Interviewer: The target is the DUF7455 domain-containing protein from Actinomycetes, with this sequence: MTTLTEETTRSTFTAADRCDACGAQAYVRVDMEAGQLMFCAHHARKFSSKISEVALSVIDETEMVAR

The starting minibinder is: MKKKKKFSREEIPKKAAKYFKIFKKKGGGDRAAEELAKEIFYEMLGSSGVSPEEAEELLEEKLEELAKADDEEAATRILRRILRKLL

The predicted pose of the binder on its target:
Amino acid sequence: MTTLTEETTRSTFTAADRCDACGAQAYVRVDMEAGQLMFCAHHARKFSSKISEVALSVIDETEMVAR
Amino acid sequence: MKKKKKFSREEIPKKAAKYFKIFKKKGGGDRAAEELAKEIFYEMLGSSGVSPEEAEELLEEKLEELAKADDEEAATRILRRILRKLL
Repeated sequence: MTTLTEETTRSTFTAADRCDACGAQAYVRVDMEAGQLMFCAHHARKFSSKISEVALSVIDETEMVAR
Repeated sequence: MKKKKKFSREEIPKKAAKYFKIFKKKGGGDRAAEELAKEIFYEMLGSSGVSPEEAEELLEEKLEELAKADDEEAATRILRRILRKLL
């Protein structure tokens, strides 16, 4: 996305944001004290328990892939 | 969906080294953070046909060596050694 529109708050993730486990489009970002990870919807669900244990905050936009 | 963009066997050690270095900065790693880094590594390896159980044993052996790695290159070499044993 090169230019934001009035509805540009739809996503914090760009095409460059990739799942750390498989390289697919990321829709979840996990912030930790030591750094951050990004996940696609699939791996975010797969790792959800461990993410809960380590995350200081989570941005979850997986609603965008529900279709 | 067919496999499309999987990490290559050459890329996996480099990418994984970054995550283990991040967790190392906490003074040897938070247990939960360390477990998550392992899970990510196992997912990368799974797409390359490597057994997670074998990976776990070899990775556990090398965790201290990984914690002592000075930079991403050193960590990459350690992880590449692990991957070579698994193939």

Designer: All structures and substitution effects here are computed predictions, not measurements.

Interviewer: The first variant makes I22Y and F23R in the binder's helix 1 and A32Y in helix 2. What happens?

Designer: The set is predicted to be harmless but no improvement, so the starting design stays as the template, our running best. Y22 reaches beyond target A34 to M32, G35 and L37, while R23 loses phenylalanine's contact with target M32. Y32 meets target E53, as alanine does. The gain and loss may cancel.

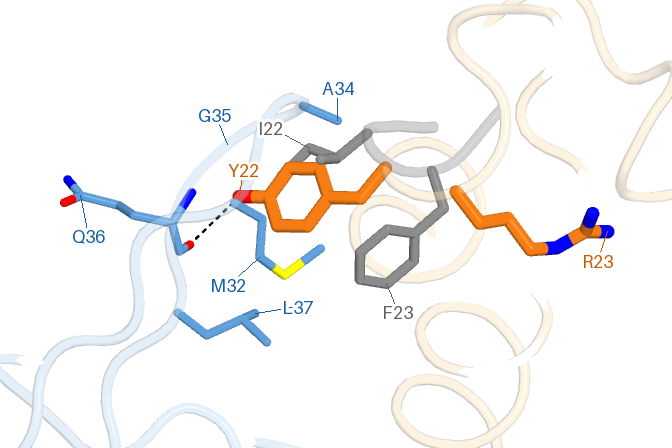
I22Y and F23R, with old side chains gray, new ones orange, and target M32, A34, G35 and L37 blue. Here and below, any dashes link polar atoms that lie close in one sampled model; the description keeps to bonds found in a majority of the models.

Interviewer: What about Y19N in helix 1 with A32V?

Designer: This pair is predicted to be helpful and enters the template. Valine extends position 32's contact from target E53 to K50 and V54, plausibly fitting its branched, nonpolar side chain against that target helix. N19 gives up tyrosine's hydrogen bond and packing with target D20 and only grazes L37, so its contacts offer no obvious reason for the gain.

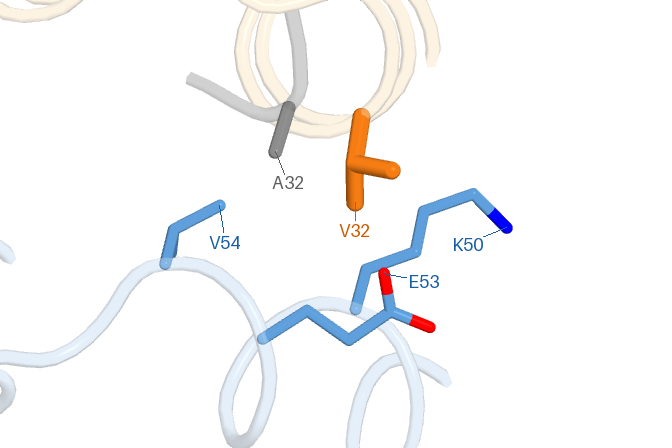
A32V beside target K50, E53 and V54.

Interviewer: And F23L with I40M, in helix 2?

Designer: The prediction is helpful, and both carry forward. Flexible M40 keeps isoleucine's contacts with target A21, F39 and F47 and adds D20 and L37, apparently covering this largely hydrophobic patch better. L23 retains target M32 and L37 but loses V54. Elsewhere, binder N19 and M44 gain hydrogen bonds to the target backbone at D20 and A21, and binder I22 reaches target L37. Either substitution could be responsible.

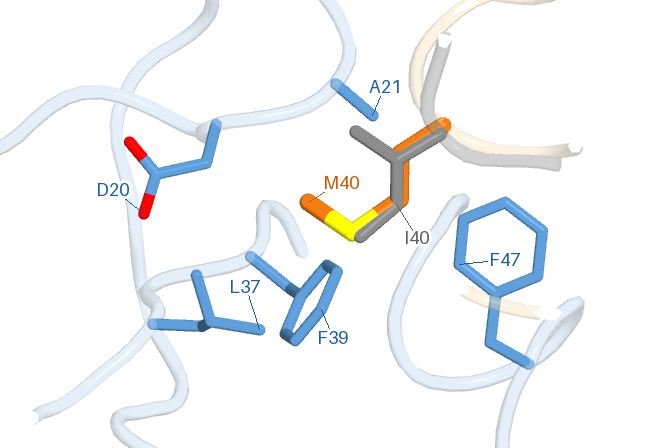
I40M among target D20, A21, L37, F39 and F47.

Interviewer: How do K6R in the opening loop, I22P, and L36Y in helix 2 fare?

Designer: They are predicted to be very harmful, and no reliable bound arrangement emerges. In the template, I22 rests on target M32, G35 and L37, and L36 on target F47 and K50. Proline may disrupt helix 1, and tyrosine may be too bulky for leucine's place.

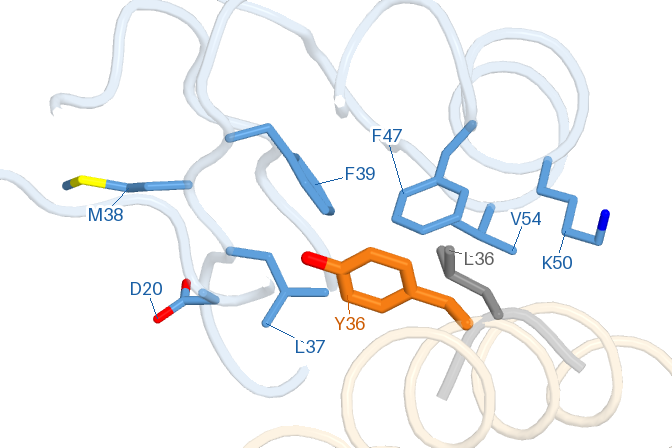
L36Y overlaid on the template's pose, near target F39, F47, K50 and V54.

Interviewer: Suppose we combine N19K, L36E and K26V, in the loop after helix 1.

Designer: That is predicted to be severely harmful, leaving the binder's placement uncertain. The substitutions replace N19, which bonds to the backbone of target D20, and K26, which touches target V54. They also put a charge where binder L36 covers target F47, which could be costly, though the cause isn't isolated.

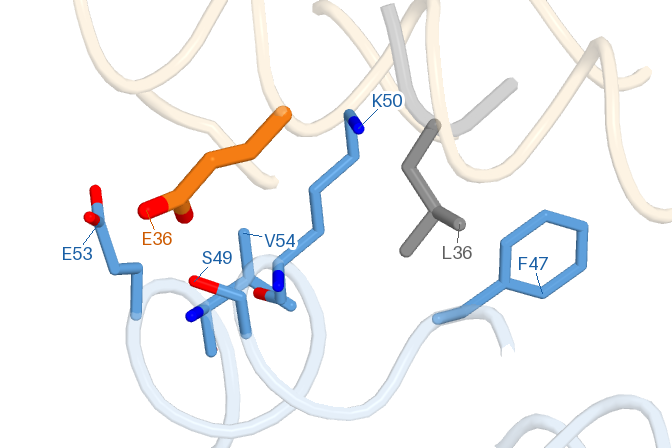
L36E overlaid on the template's pose, near target F47, K50 and E53.

Interviewer: What do M1G, K2P and K5Y do in the opening loop?

Designer: Together they are predicted to be helpful, and this variant becomes the template. The contacts don't explain why. Binder positions 1 and 2 have no stable target contact before or after, and Y5 only brushes target C22, whereas lysine brushes R18, C22, G23 and A24.

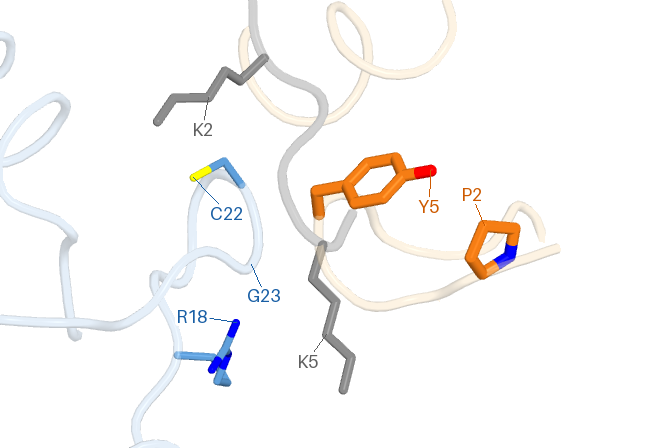
K5Y and K2P, with target R18, C22 and G23.

Interviewer: Back in helix 1, what about I22H and L23W?

Designer: A harmful effect is predicted. H22 keeps isoleucine's partners and adds target A34, but W23 loses leucine's packing against target M32 and L37. The backbone hydrogen bond between binder M44 and target A21 also goes. Tryptophan may be too large to settle against this patch.

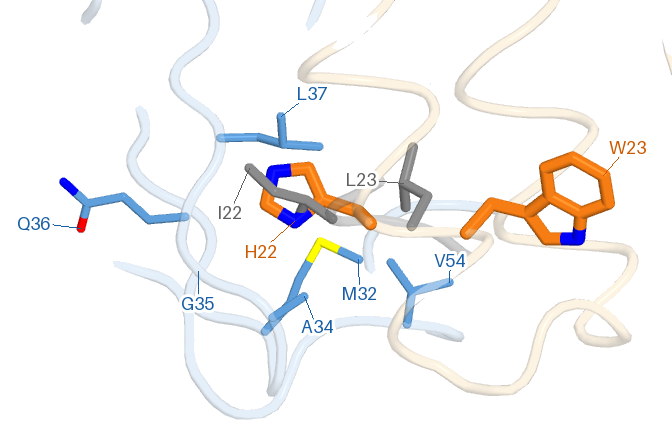
I22H and L23W, with target M32, A34, G35 and L37.

Interviewer: And Y5I with L36P and E43L, the latter two in helix 2?

Designer: This variant is predicted to be highly harmful, with no dependable complex to inspect. Proline probably distorts helix 2 where binder L36 meets target F47 and K50. Leucine also cannot reproduce binder E43's hydrogen bond to target H43 or its salt bridge to target K46, though that need not be the cause.

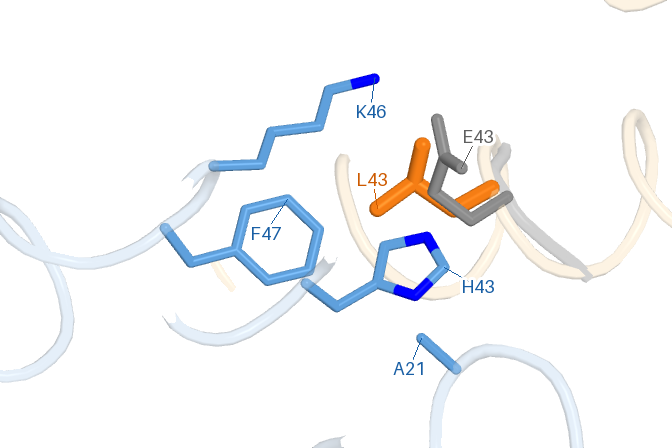
E43L overlaid on the template's pose, near target H43, K46 and F47.

Interviewer: What if E43A comes with K62R and K68A in helix 3?

Designer: That is predicted to be harmless, with no real gain, so the template stands. A43 still touches target H43 but loses both polar interactions, and neither helix 3 position holds a target contact. The salt bridge to target K46 seems dispensable, although a new one between binder K15 and target D20 may compensate.

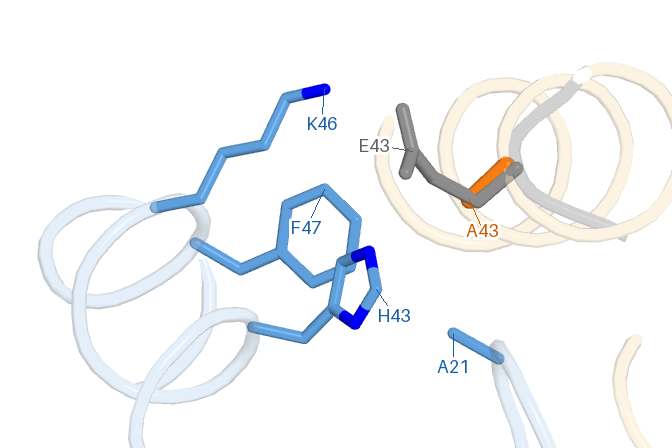
E43A beside target A21, H43 and K46.

Interviewer: How about the helix 2 neighbours V32A and A33I?

Designer: They are predicted to be harmful. Valine lies against target K50 and E53, whereas alanine merely skims E53 and V54. I33 packs more fully against target V54, but apparently cannot make up for the smaller neighbour. Binder M44 also loses its backbone bond to target A21.

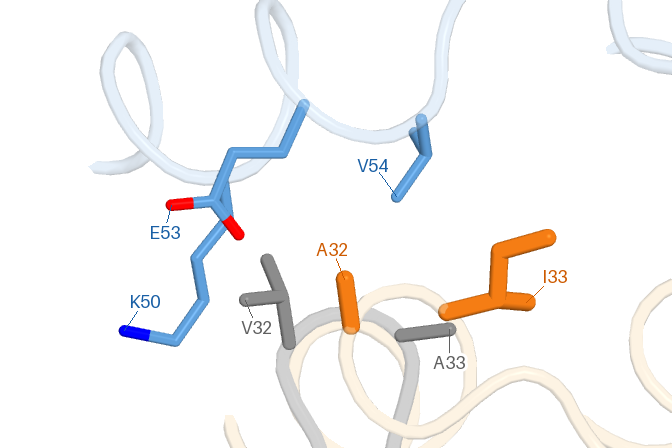
V32A and A33I beside target K50, E53 and V54.

Interviewer: What comes of K18R and K21M in helix 1, with K24V just beyond it?

Designer: The trio is predicted to be helpful and joins the template. Where lysine has no lasting contact, R18 forms a salt bridge with target D20 and a hydrogen bond to the backbone of target Q36. Arginine's broad guanidinium group can serve both partners, making it the likeliest contributor. M21 only grazes target A34, and V24 makes no stable contact. The gain comes despite binder K25 leaving target A34 and binder M44 losing its backbone bond.

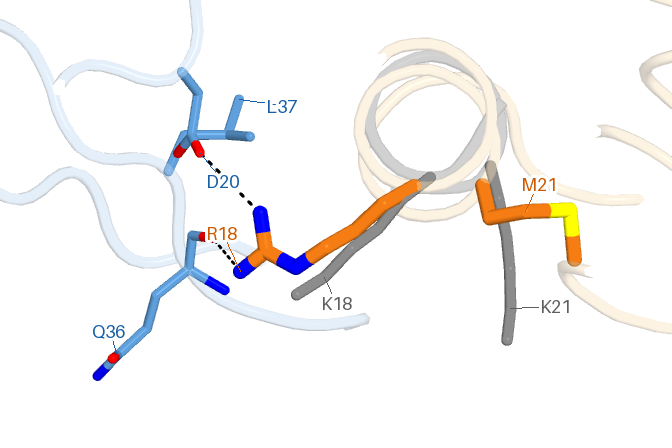
K18R and K21M, with target D20, Q36 and L37.

Interviewer: What is the outcome for Y5Q, I22N and E43D?

Designer: The prediction is harmful. N22 trades isoleucine's packing on target M32, G35 and L37 for a hydrogen bond to the Q36 backbone, and binder R18 loses both its polar contacts. Those losses seem the likelier cause, since D43 keeps its bonds to target H43 and K46, while Q5 leaves target C22 but gains a backbone bond with G23.

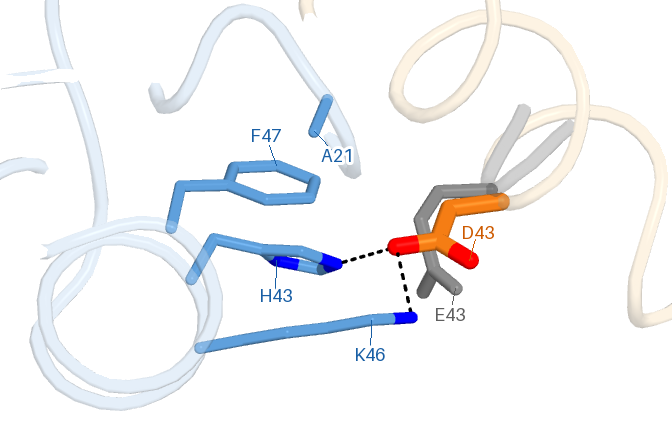
E43D beside target H43, K46 and F47.

Interviewer: And L23Y with E39F and E43Q, those two in helix 2?

Designer: They are predicted to be very harmful, and the binder cannot be placed with confidence. In the template, E39 lies against target F47 and pairs with the charge of target K50. Phenylalanine cannot form that salt bridge, and tyrosine at binder position 23 may fit poorly, but both explanations are tentative.

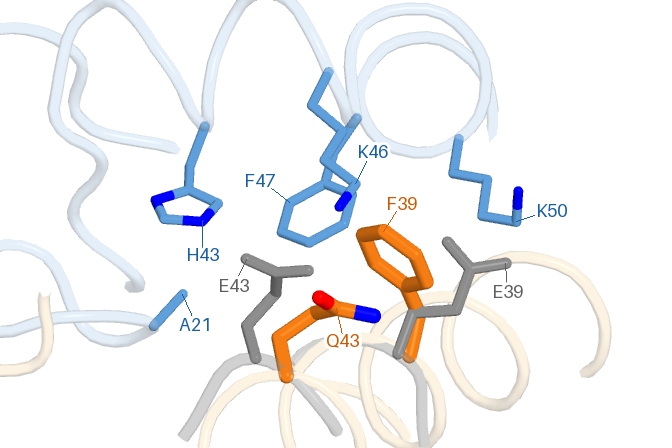
E43Q and E39F overlaid on the template's pose, near target H43, K46, F47 and K50.

Interviewer: Consider N19T together with E35P and M40Q in helix 2.

Designer: A strongly harmful effect is predicted. Q40 keeps target F39 and F47 but loses D20, A21 and L37, suggesting that a polar amide is a poor stand-in for methionine here. T19 loses the hydrogen bond to target D20's backbone. P35 still touches target K50 but may strain its own helix.

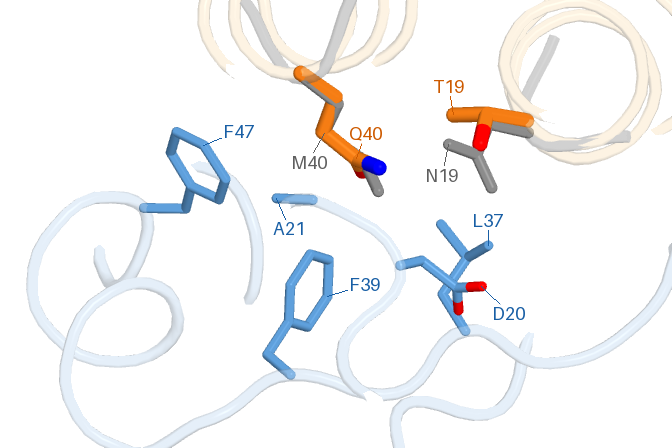
M40Q and N19T among target D20, A21, L37, F39 and F47.

Interviewer: What if I22V accompanies V32A and A33I?

Designer: The combination is predicted to be highly harmful. V22, one carbon smaller, keeps target G35 but loses M32 and L37. A32 retains only target E53, I33 meets target V54, and binder K25 loses its salt bridge to target E33. The damage exceeds that of V32A and A33I alone, which points toward I22V, although the template has changed in between.

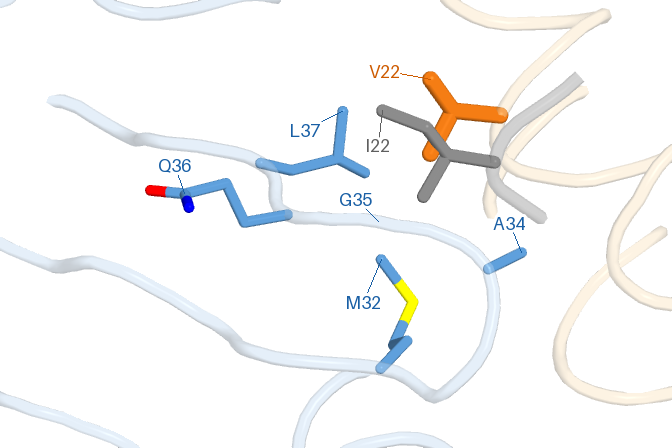
I22V beside target M32, G35 and L37.

Interviewer: How does L23A do alongside M44I in helix 2?

Designer: The pair is predicted to be harmless, about level with the template, which stays. A23 has only a light touch on target M32 and L37. I44 keeps methionine's contact with target A21 and adds a backbone hydrogen bond, while binder K15 gains a salt bridge to target D20. Either leucine's packing is dispensable or these gains offset it.

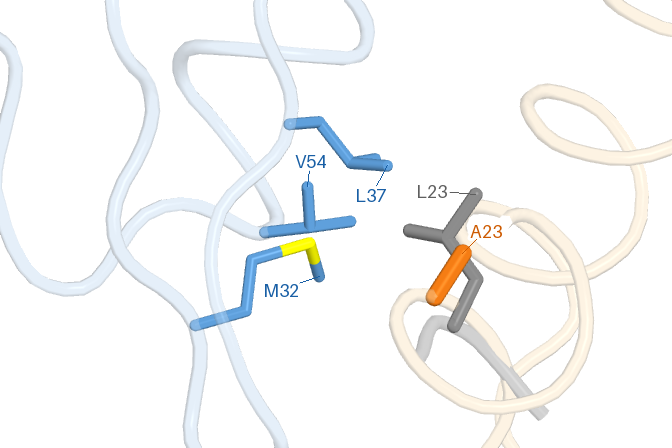
L23A beside target M32, L37 and V54.

Interviewer: What about Y5P, L23F and L36H?

Designer: These are predicted to be severely harmful. P5 loses tyrosine's packing against target C22 and G23. H36 still meets target F47 and K50, and F23 even adds target F39, but polar histidine may suit that surface less well than leucine. Binder D30 also comes close to the like-charged target E53, and binder K25 loses its salt bridge.

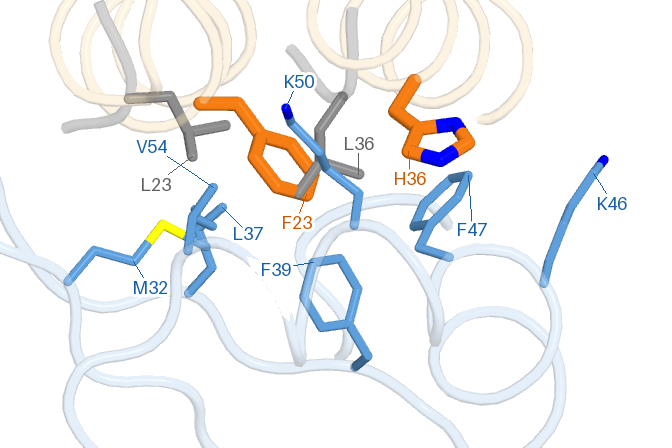
L23F and L36H among target M32, L37, F39, F47 and K50.

Interviewer: And the loop substitutions K6F and K25N, with E43N?

Designer: They are predicted to be harmless, without a gain, so the template is kept. F6 grazes target C22, as lysine does. N25 loses the salt bridge to target E33, and N43 the one to target K46, but N43 hydrogen-bonds to target H43 and the A21 backbone. Neither bridge appears essential.

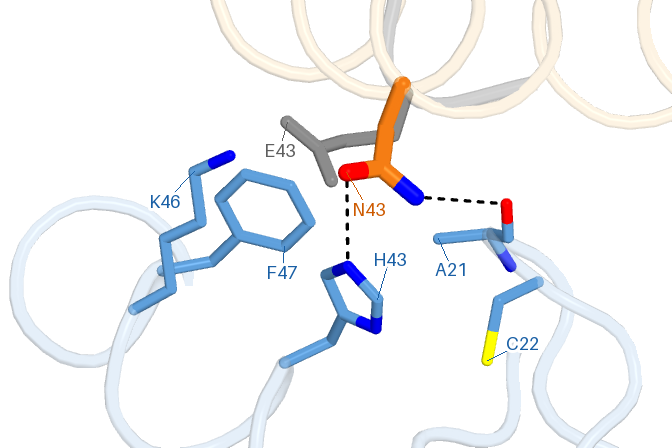
E43N beside target A21, H43 and K46.

Interviewer: Which design is best overall?

Designer: It carries M1G, K2P, K5Y, K18R, Y19N, K21M, F23L, K24V, A32V and I40M. It is predicted to be far better than the start, with a confidently modelled interface. Its sequence is: GPKKYKFSREEIPKKAARNFMILVKKGGGDRVAEELAKEMFYEMLGSSGVSPEEAEELLEEKLEELAKADDEEAATRILRRILRKLL

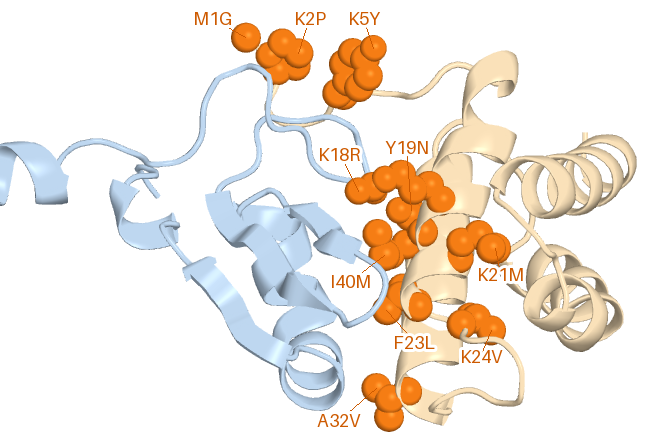
The final complex, with the target pale blue, the binder pale orange and side chains that differ from the start as orange spheres.

Interviewer: What does this target want from a binder?

Designer: The predictions favor a core of nonpolar, nonaromatic side chains, though substitutions come in groups, so individual roles are inferred. On helix 2, that means flexible M40 across target A21, L37, F39 and F47, L36 against target F47 and K50, and V32 against target K50, E53 and V54. On helix 1, I22 covers target M32, G35 and L37. Tyrosine is tolerated at binder position 22 in the starting design, and position 23 accepts leucine or alanine.

Around that core, the predictions favor binder R18 and N19 as polar partners for target D20, and they retain acidic E39 beside target K50. The binder's aromatic Y5 and F7 cover the target loop around C22 and G23. Binder position 43 can do without its charge, as the alanine and asparagine variants suggest.

They disfavor variants with proline in the interface helices, polar residues replacing binder I22 or M40, smaller side chains at 22 or 32, or aromatics replacing L23. Binder L36 is best left alone, since every variant that replaces it is predicted to be very harmful.